The starting design is a nanobody that lies across the helices of an RNA polymerase sigma-70 region 4 domain-containing protein from Alloiococcus otitis ATCC 51267.

Target sequence: MTPREYFQQCLTLDHAVTEKQNQYELVKASILSASKISDVNVQSSPTRTHEDKLHRLFKLHDDVDKQVDELVDYKLKLSMEVNELSDDRYRMVLSERYFKGKTFEQIAQQHHYSVRWVRKLHEQALRAFEKLFPHKFMRTF

Starting nanobody: EVQLVESGGGLVQAGGSLRLSCVASGIDLRRNFLAWYRQPPGNERDWVATIGSSLTAYADSVKGRFTVSRDNAKNTLYLQMNSLEPEDTATYYCWDFNHDIWGQGTLVTVSS

Predicted complex (target, then binder):
């Protein structure tokens, strides 16, 4: 696992939470639109019953809760590790990119840097992080 | 609107205990990790403790004496402070990482 992949997991987890929340909202909406019809016809219909949709909704809610817990604890772990970096600029760029989800363009504008400099600072920050935690990024051949 | 409101500060004698609360409104604490910071009079703000979902972390100066916890149903963050020392005298702030916001602070004074 590379340092970039290690940090990218924050964005991957955040996207997964959002996607599962979207699925939850879609199933919830479909239950509300069909609930009165399903009470009688669901008893006689063998597939995709009203009760199956309710079970799916509760499962989705539980899955969202688990994914949120994982995201929050992953961000906390990385935040503590990032705070061990001595350079304020390295801490800033990693936090803005991976914890707050800002693009390099947004970071550049907010901090009055060129986008090219933000990208270079990002690469330097990842290298500094790898040097600080070398055992996390050892490859097994 | 997202707000954090600290409470529970006051005057306490050395060796005493105090529990601080931070109530959040406008955000669901379920998705946030949160922290306690403190600012001693005339000094810089210092990190105290952080809590995620199940993970906690503490500054060395407070390990074993302070306990951070959360109650998601009440949307509230707590800091239990035991064995207080005069060096713990500070204004205590809660901080929401995701929104980068601070509460107004609650003053803790530990007398010898």
């Amino acid at each position: 696992m590379t340092p970039r992949e290690y940090f990218q997991q924050c964005l991957t987890l955040d996207h997964a939470v959002t996607e599962k929340q979207n699925q939850y909202e879609l199933v919830k909406a479909s239950i509300l639109s069909a609930s009165k019809i399903s009470d009688v016809n669901v008893q006689s219909s063998p597939t995709r019953t009203h009760e199956d949709k309710l079970h799916r909704l509760f499962k989705l809610h539980d899955d969202v809760d688990k994914q949120v817990d994982e995201l929050v604890d992953y961000k906390l772990k990385l935040s503590m590790e990032v705070n061990e970096l001595s350079d304020d600029r390295y801490r800033m760029v990693l936090s803005e990119r991976y914890f707050k989800g800002k693009t390099f363009e947004q970071i550049a504008q907010q901090h009055h840097y060129s986008v090219r400099w933000v990208r270079k600072l990002h690469e330097q920050a990842l290298r500094a992080f790898e040097k600080l935690f070398p055992h996390k990024f050892m490859r097994t051949f | 609107e997202v707000q954090l409101v600290e409470s529970g500060g006051g005057l306490v004698q050395a060796g005493g205990s105090l529990r601080l609360s931070c109530v959040a409104s406008g955000i669901d604490l379920r998705r946030n990790f949160l922290a306690w910071y403190r600012q001693p009079p005339g000094n810089e703000r210092d990190w105290v403790a952080t809590i995620g979902s199940s993970l906690t972390a503490y500054a060395d100066s407070v390990k074993g004496r302070f306990t951070v916890s959360r109650d998601n149903a009440k949307n509230t963050l707590y800091l239990q402070m035991n064995s207080l020392e005069p060096e713990d005298t500070a204004t205590y702030y809660c901080w929401d990482f995701n929104h980068d916001i601070w509460g107004q602070g609650t003053l803790v004074t530990v007398s010898s």

Nothing here was measured: structures and outcomes alike are computed predictions. Numbering runs sequentially along each chain, and residues belong to the binder unless marked as the target's.

In CDR1, Arg30 forms salt bridges with target Asp65 and Asp69, Arg31 pairs with target Asp14, and Phe33 rests on target Lys75, Leu76 and Ser79. In CDR2, Ser53, Ser54 and Leu55 gather around target Asp73, while Thr50 meets target Leu76. Ala57 and framework Trp47 touch target Met80. In CDR3, Phe97 lies against target Phe99 and Asp100 pairs with target Lys100.

The first design, Gly52→Gln/Leu55→Met, is predicted to bind about as well as the start, which remains the running best. The nanobody adopts a different pose, with residue 55 leaving target Asp73 for target Gln21 and Val68, so the tie does not show that the original site accepts these side chains.

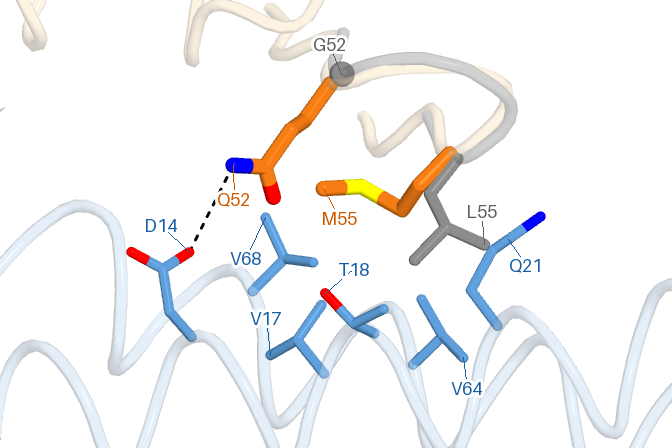
Gly52→Gln/Leu55→Met near target Asp14, Gln21 and Val68, with the old binder laid onto the new pose (old side chains gray, new orange, target residues blue). In every panel, a dashed line is a polar contact in that particular model; some don't hold up in repeat predictions, and the text doesn't count them.

Arg30→Val/Phe33→Asp/Ser54→Gly/Asp100→Tyr is expected to hurt badly, and yields no reliable pose. The mutations remove the salt bridges of Arg30 and Asp100, the serine hydroxyl that bonds to target Asp73, and the ring covering target Leu76. Any of these losses could matter.

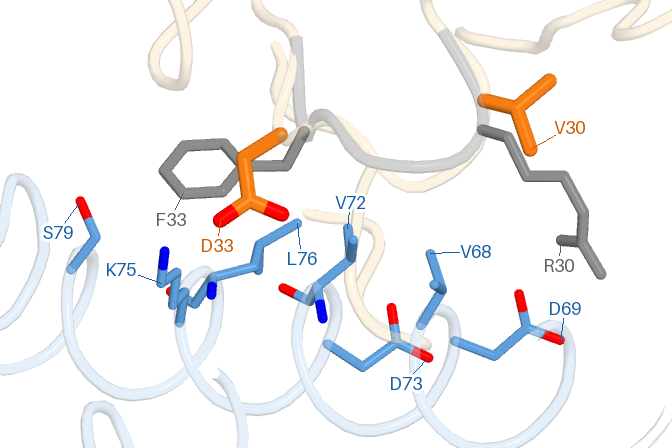
Arg30→Val/Phe33→Asp laid onto the earlier pose, near target Val68, Asp69, Lys75 and Leu76.

Phe33→Tyr/Asn98→Tyr underperforms in silico. Tyr98 gains a hydrogen bond to target Lys75, and Leu55 gains packing, but residue 33 loses target Ser79 and Trp47 loses target Met80. The larger side chains may slightly alter how the nanobody sits.

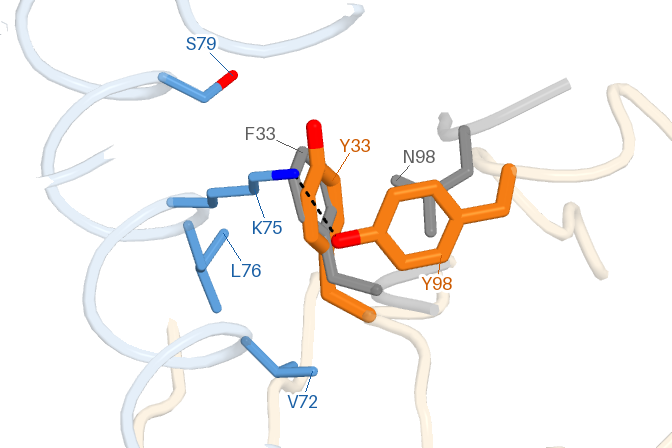
Phe33→Tyr/Asn98→Tyr beside target Val72, Lys75, Leu76 and Ser79.

With Ser53→Lys/Leu55→Asn, the nanobody is predicted to bind far worse and cannot be placed with confidence. Ser53 normally hydrogen-bonds to target Asp69, and Leu55 leans on target Asp73. Lysine suits the local charge, so its bulk or the loss of leucine's packing is a likelier cause.

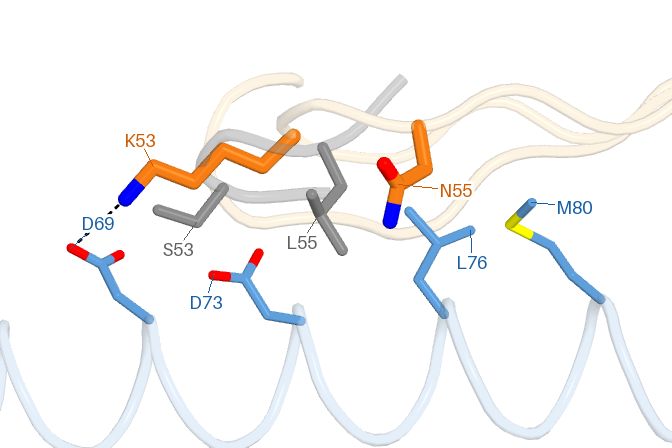
Ser53→Lys/Leu55→Asn with target Asp69, Asp73, Leu76 and Met80.

Asp28→Asn/Ser53→Gly/Ser54→Lys/Phe97→Ile outperforms the start in silico and becomes the running best. Residues 53 and 54 keep their backbone hydrogen bonds to target Asp73, Lys54 lies against target Asp69, and Arg30 gains a bond to the backbone of target Asp65. Ile97 only grazes target Phe99, however, and Trp47 leaves target Met80. Residue 28 has no lasting contact, though shedding its negative charge may suit this acidic surface. No single mutation can be credited.

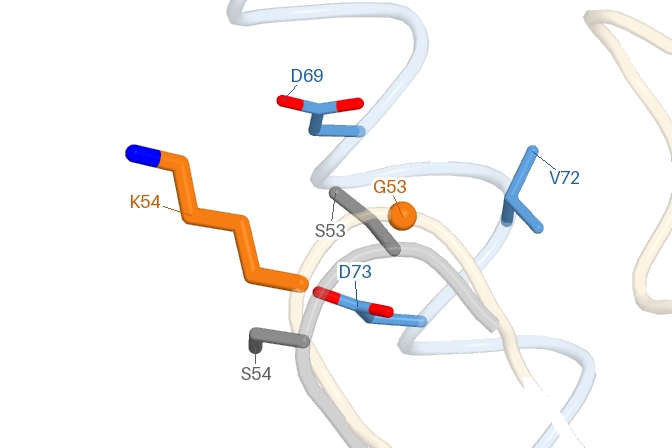
Ser53→Gly/Ser54→Lys beside target Asp69, Val72 and Asp73.

On this new background, Arg31→Leu/Leu55→Tyr is expected to reduce affinity sharply, leaving the pose uncertain. Leucine cannot replace the salt bridge to target Asp14, and tyrosine may be too bulky where Leu55 meets target Asp73.

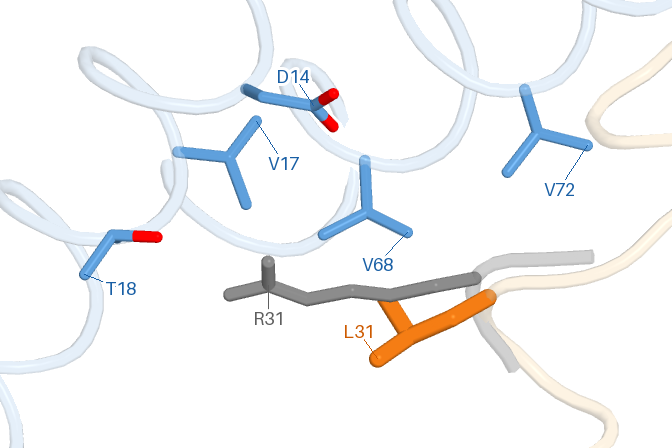
Arg31→Leu near target Asp14, Val17 and Thr18.

Phe33→Leu/Ile51→Leu/Gly52→Arg/Leu55→Phe underperforms by a wide margin in silico, with no dependable pose. Gly52 sits just within reach of target Val72, Asp73 and Leu76, so arginine may have no room there, although the other mutations could contribute.

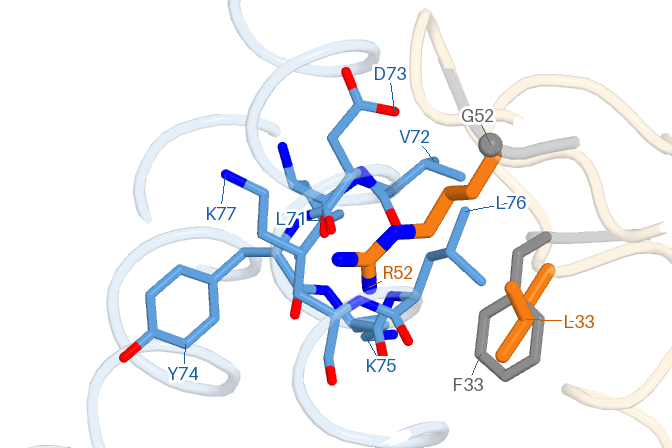
Phe33→Leu/Gly52→Arg laid onto the earlier pose, near target Val72, Asp73, Lys75 and Leu76.

Gly52→Asp/Lys54→Ser is predicted to bind much worse, and its placement is unresolved. It removes the lysine lying on target Asp69 and would bring a carboxylate close to target Asp73. Crowding and charge repulsion are both plausible.

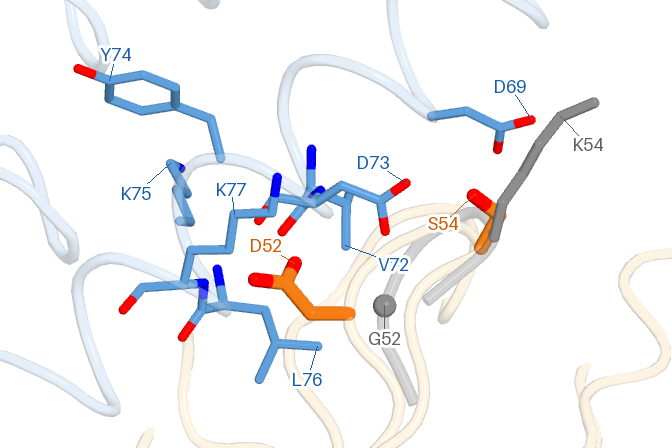
Gly52→Asp/Lys54→Ser laid onto the earlier pose, near target Asp69, Asp73 and Leu76.

For Arg30→Glu/Leu55→Tyr, the expected effect is a large drop in affinity, and no clear pose emerges. Glutamate would face target Asp65 and Asp69, turning attraction into repulsion. Tyr55 also appeared in an earlier poor design, so the charge reversal may be only part of the cause.

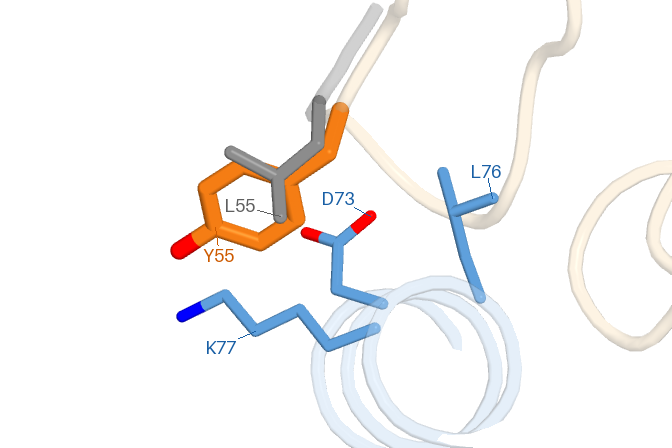
Leu55→Tyr laid onto the earlier pose, near target Asp73, Leu76 and Lys77.

Phe33→Leu/Gly53→Ser/Lys54→Ser is expected to enhance affinity and is carried forward. The restored Ser53 and Ser54 hydrogen-bond to target Asp69 and Asp73, respectively. Leu33 keeps target Lys75 and Leu76 while giving up target Ser79; Trp47 regains target Met80, and Leu55 reaches target Leu76. A smaller hydrophobic residue at 33 may let its neighbors settle closer. Leu33 and Ser54 each appeared in a poor design that also replaced Gly52, which adds to the suspicion on that position.

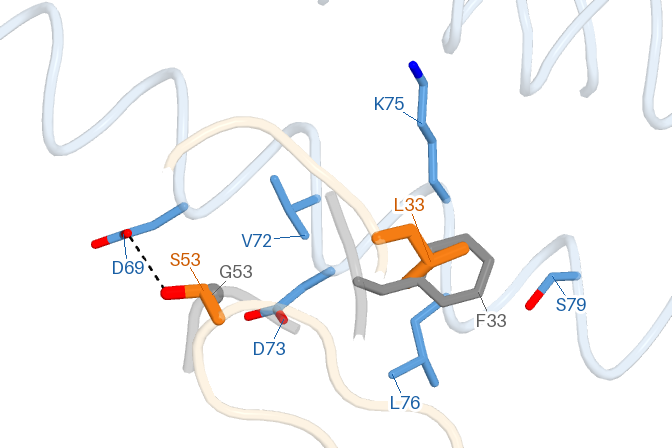
Phe33→Leu/Gly53→Ser with target Asp69, Asp73, Lys75 and Leu76.

Ser54→Tyr/Ala57→Phe/Asn98→Phe/Asp100→Glu is predicted to bind worse than this running best. The new rings reach target Asp69, Leu76 and Lys75, respectively, and Glu100 preserves the salt bridge to target Lys100. Meanwhile Arg31 abandons target Asp14 for target Gln21 and Val68, a loss that may outweigh the added packing.

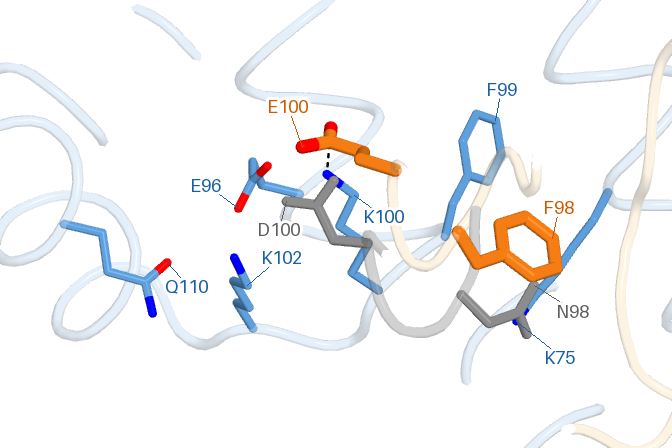
Asn98→Phe/Asp100→Glu near target Lys75, Glu96, Phe99 and Lys100.

Leu33→Glu/Ile51→Val/Ile97→Lys is expected to hurt greatly, and gives no trustworthy pose. Glutamate puts a charge where leucine covers target Lys75 and Leu76; as with Asp33, the nearby lysine seems insufficient to make an acid welcome. Lys97 might also repel target Lys100.

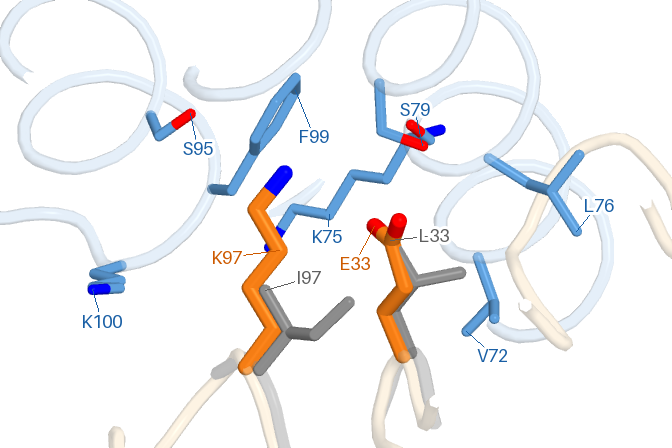
Leu33→Glu/Ile97→Lys laid onto the earlier pose, near target Lys75, Leu76, Phe99 and Lys100.

Arg31→Lys/Ile51→Thr underperforms in silico. Lys31 touches target Val17 and Val68 but lacks arginine's salt bridge to target Asp14 and its hydrogen bonds to that residue's backbone and to target Thr18. This suggests that the branched guanidinium group matters beyond its charge. Thr51 stays peripheral, yet may share the cost, since nearby Leu55 loses its backbone bond to target Asp73 and its contact with target Leu76.

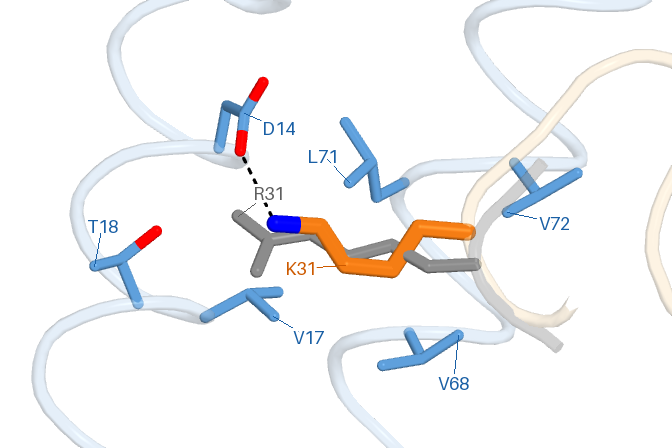
Arg31→Lys beside target Asp14, Val17, Thr18 and Val68.

With Arg31→Leu/Leu55→Arg/Ile97→Leu, predicted binding is far worse and the pose is unsettled. The polar network around target Asp14 has no arginine to form it, and a charged side chain replaces the leucine on target Leu76. Ile97 makes little contact, so its replacement is the weaker suspect.

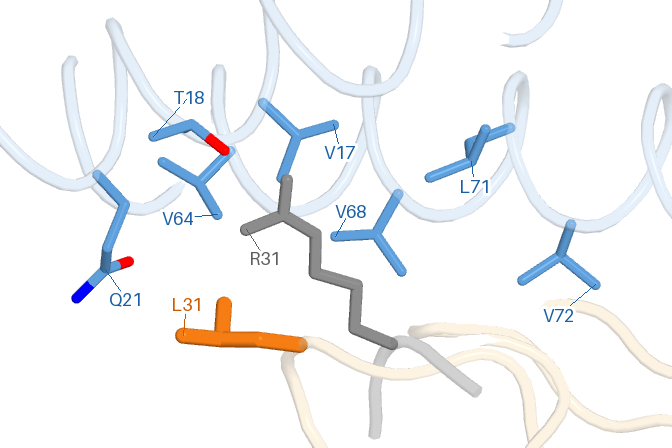
Arg31→Leu near target Val17, Thr18, Gln21 and Val68.

Ser54→Thr/Asp100→Asn is expected to leave affinity about unchanged and is not kept. Threonine reproduces serine's hydrogen bonds to target Asp73. Asn100 loses the salt bridge to target Lys100 but also removes a negative charge near target Glu96, and the two effects may cancel.

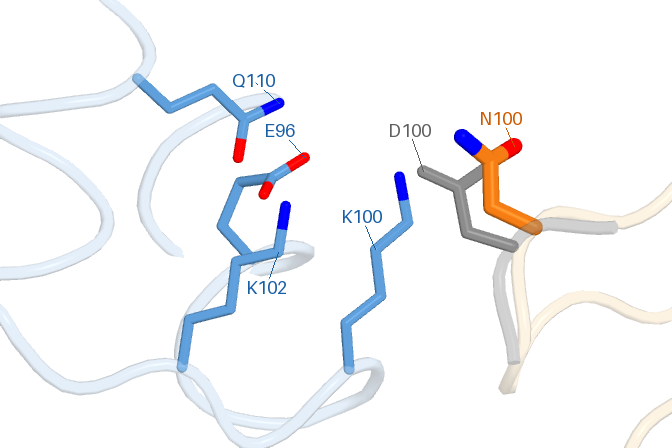
Asp100→Asn beside target Glu96 and Lys100.

Ser53→Gly/His99→Ser is expected to help and becomes the running best. Gly53 gives up target Asp69 but retains its backbone bond to target Asp73. Leu33 gains target Val72, Leu55 slips off target Leu76, and residue 99 has no stable contact before or after. These contacts do not clearly explain the gain, though glycine may ease the turn of the loop.

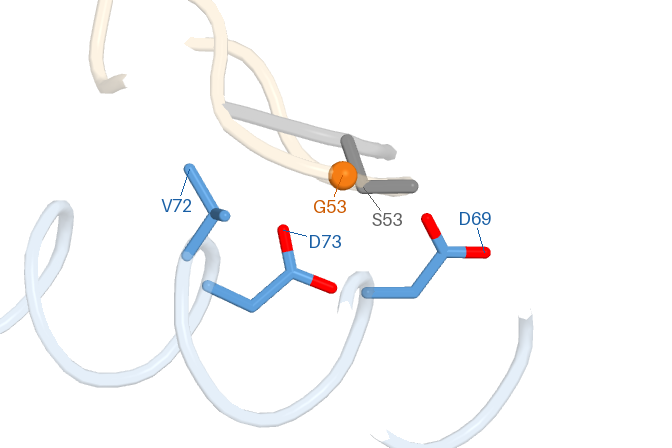
Ser53→Gly with target Asp69, Val72 and Asp73.

Arg31→Gln/Asn32→Leu/Gly53→Asn/Leu55→Lys underperforms heavily in silico, without a convincing pose. Glutamine cannot form the salt bridge to target Asp14, and the mutations at 53 and 55 both alter the loop that holds target Asp73, so two anchors are probably disturbed at once.

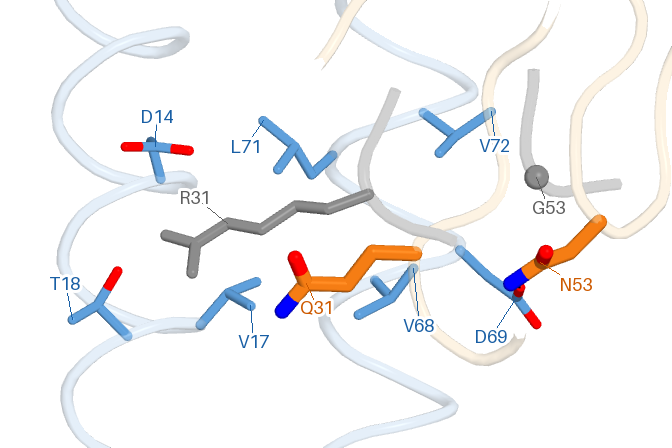
Arg31→Gln/Gly53→Asn near target Asp14, Thr18, Asp69 and Val72.

The best design overall carries Asp28→Asn/Phe33→Leu/Ser53→Gly/Phe97→Ile/His99→Ser. It is predicted to bind far better than the start, with a confidently modelled interface.

Final nanobody: EVQLVESGGGLVQAGGSLRLSCVASGINLRRNLLAWYRQPPGNERDWVATIGGSLTAYADSVKGRFTVSRDNAKNTLYLQMNSLEPEDTATYYCWDINSDIWGQGTLVTVSS

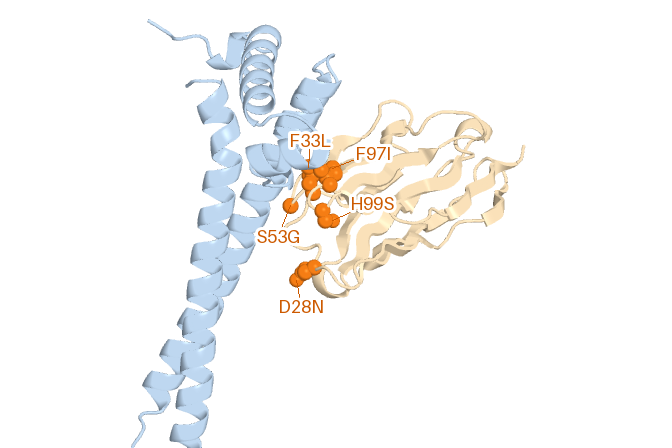
The final complex, with the target pale blue, the binder pale orange and side chains that differ from the start as orange spheres.

The predictions favor a binder that engages the target's aspartates and covers the hydrophobic surface beside them. That means arginine at 30 for target Asp65 and Asp69, and arginine at 31 for target Asp14 and Thr18. Position 33 suits a nonpolar side chain such as leucine, over target Val72, Lys75 and Leu76. CDR2 holds target Asp73 largely through its backbone, and fares best with Gly52, glycine or serine at 53, serine or threonine at 54, and Leu55. Trp47, Thr50 and Ala57 complete the cover of target Leu76 and Met80. CDR3 appears less demanding, since neither the ring at 97 nor the charge at 100 seems essential.

The predictions disfavor replacing either CDR1 arginine, placing an acid at 33, adding bulk at 52 or 53, and exchanging Leu55 for a polar, charged or aromatic residue. Because every design combines mutations, each of these preferences remains an inference.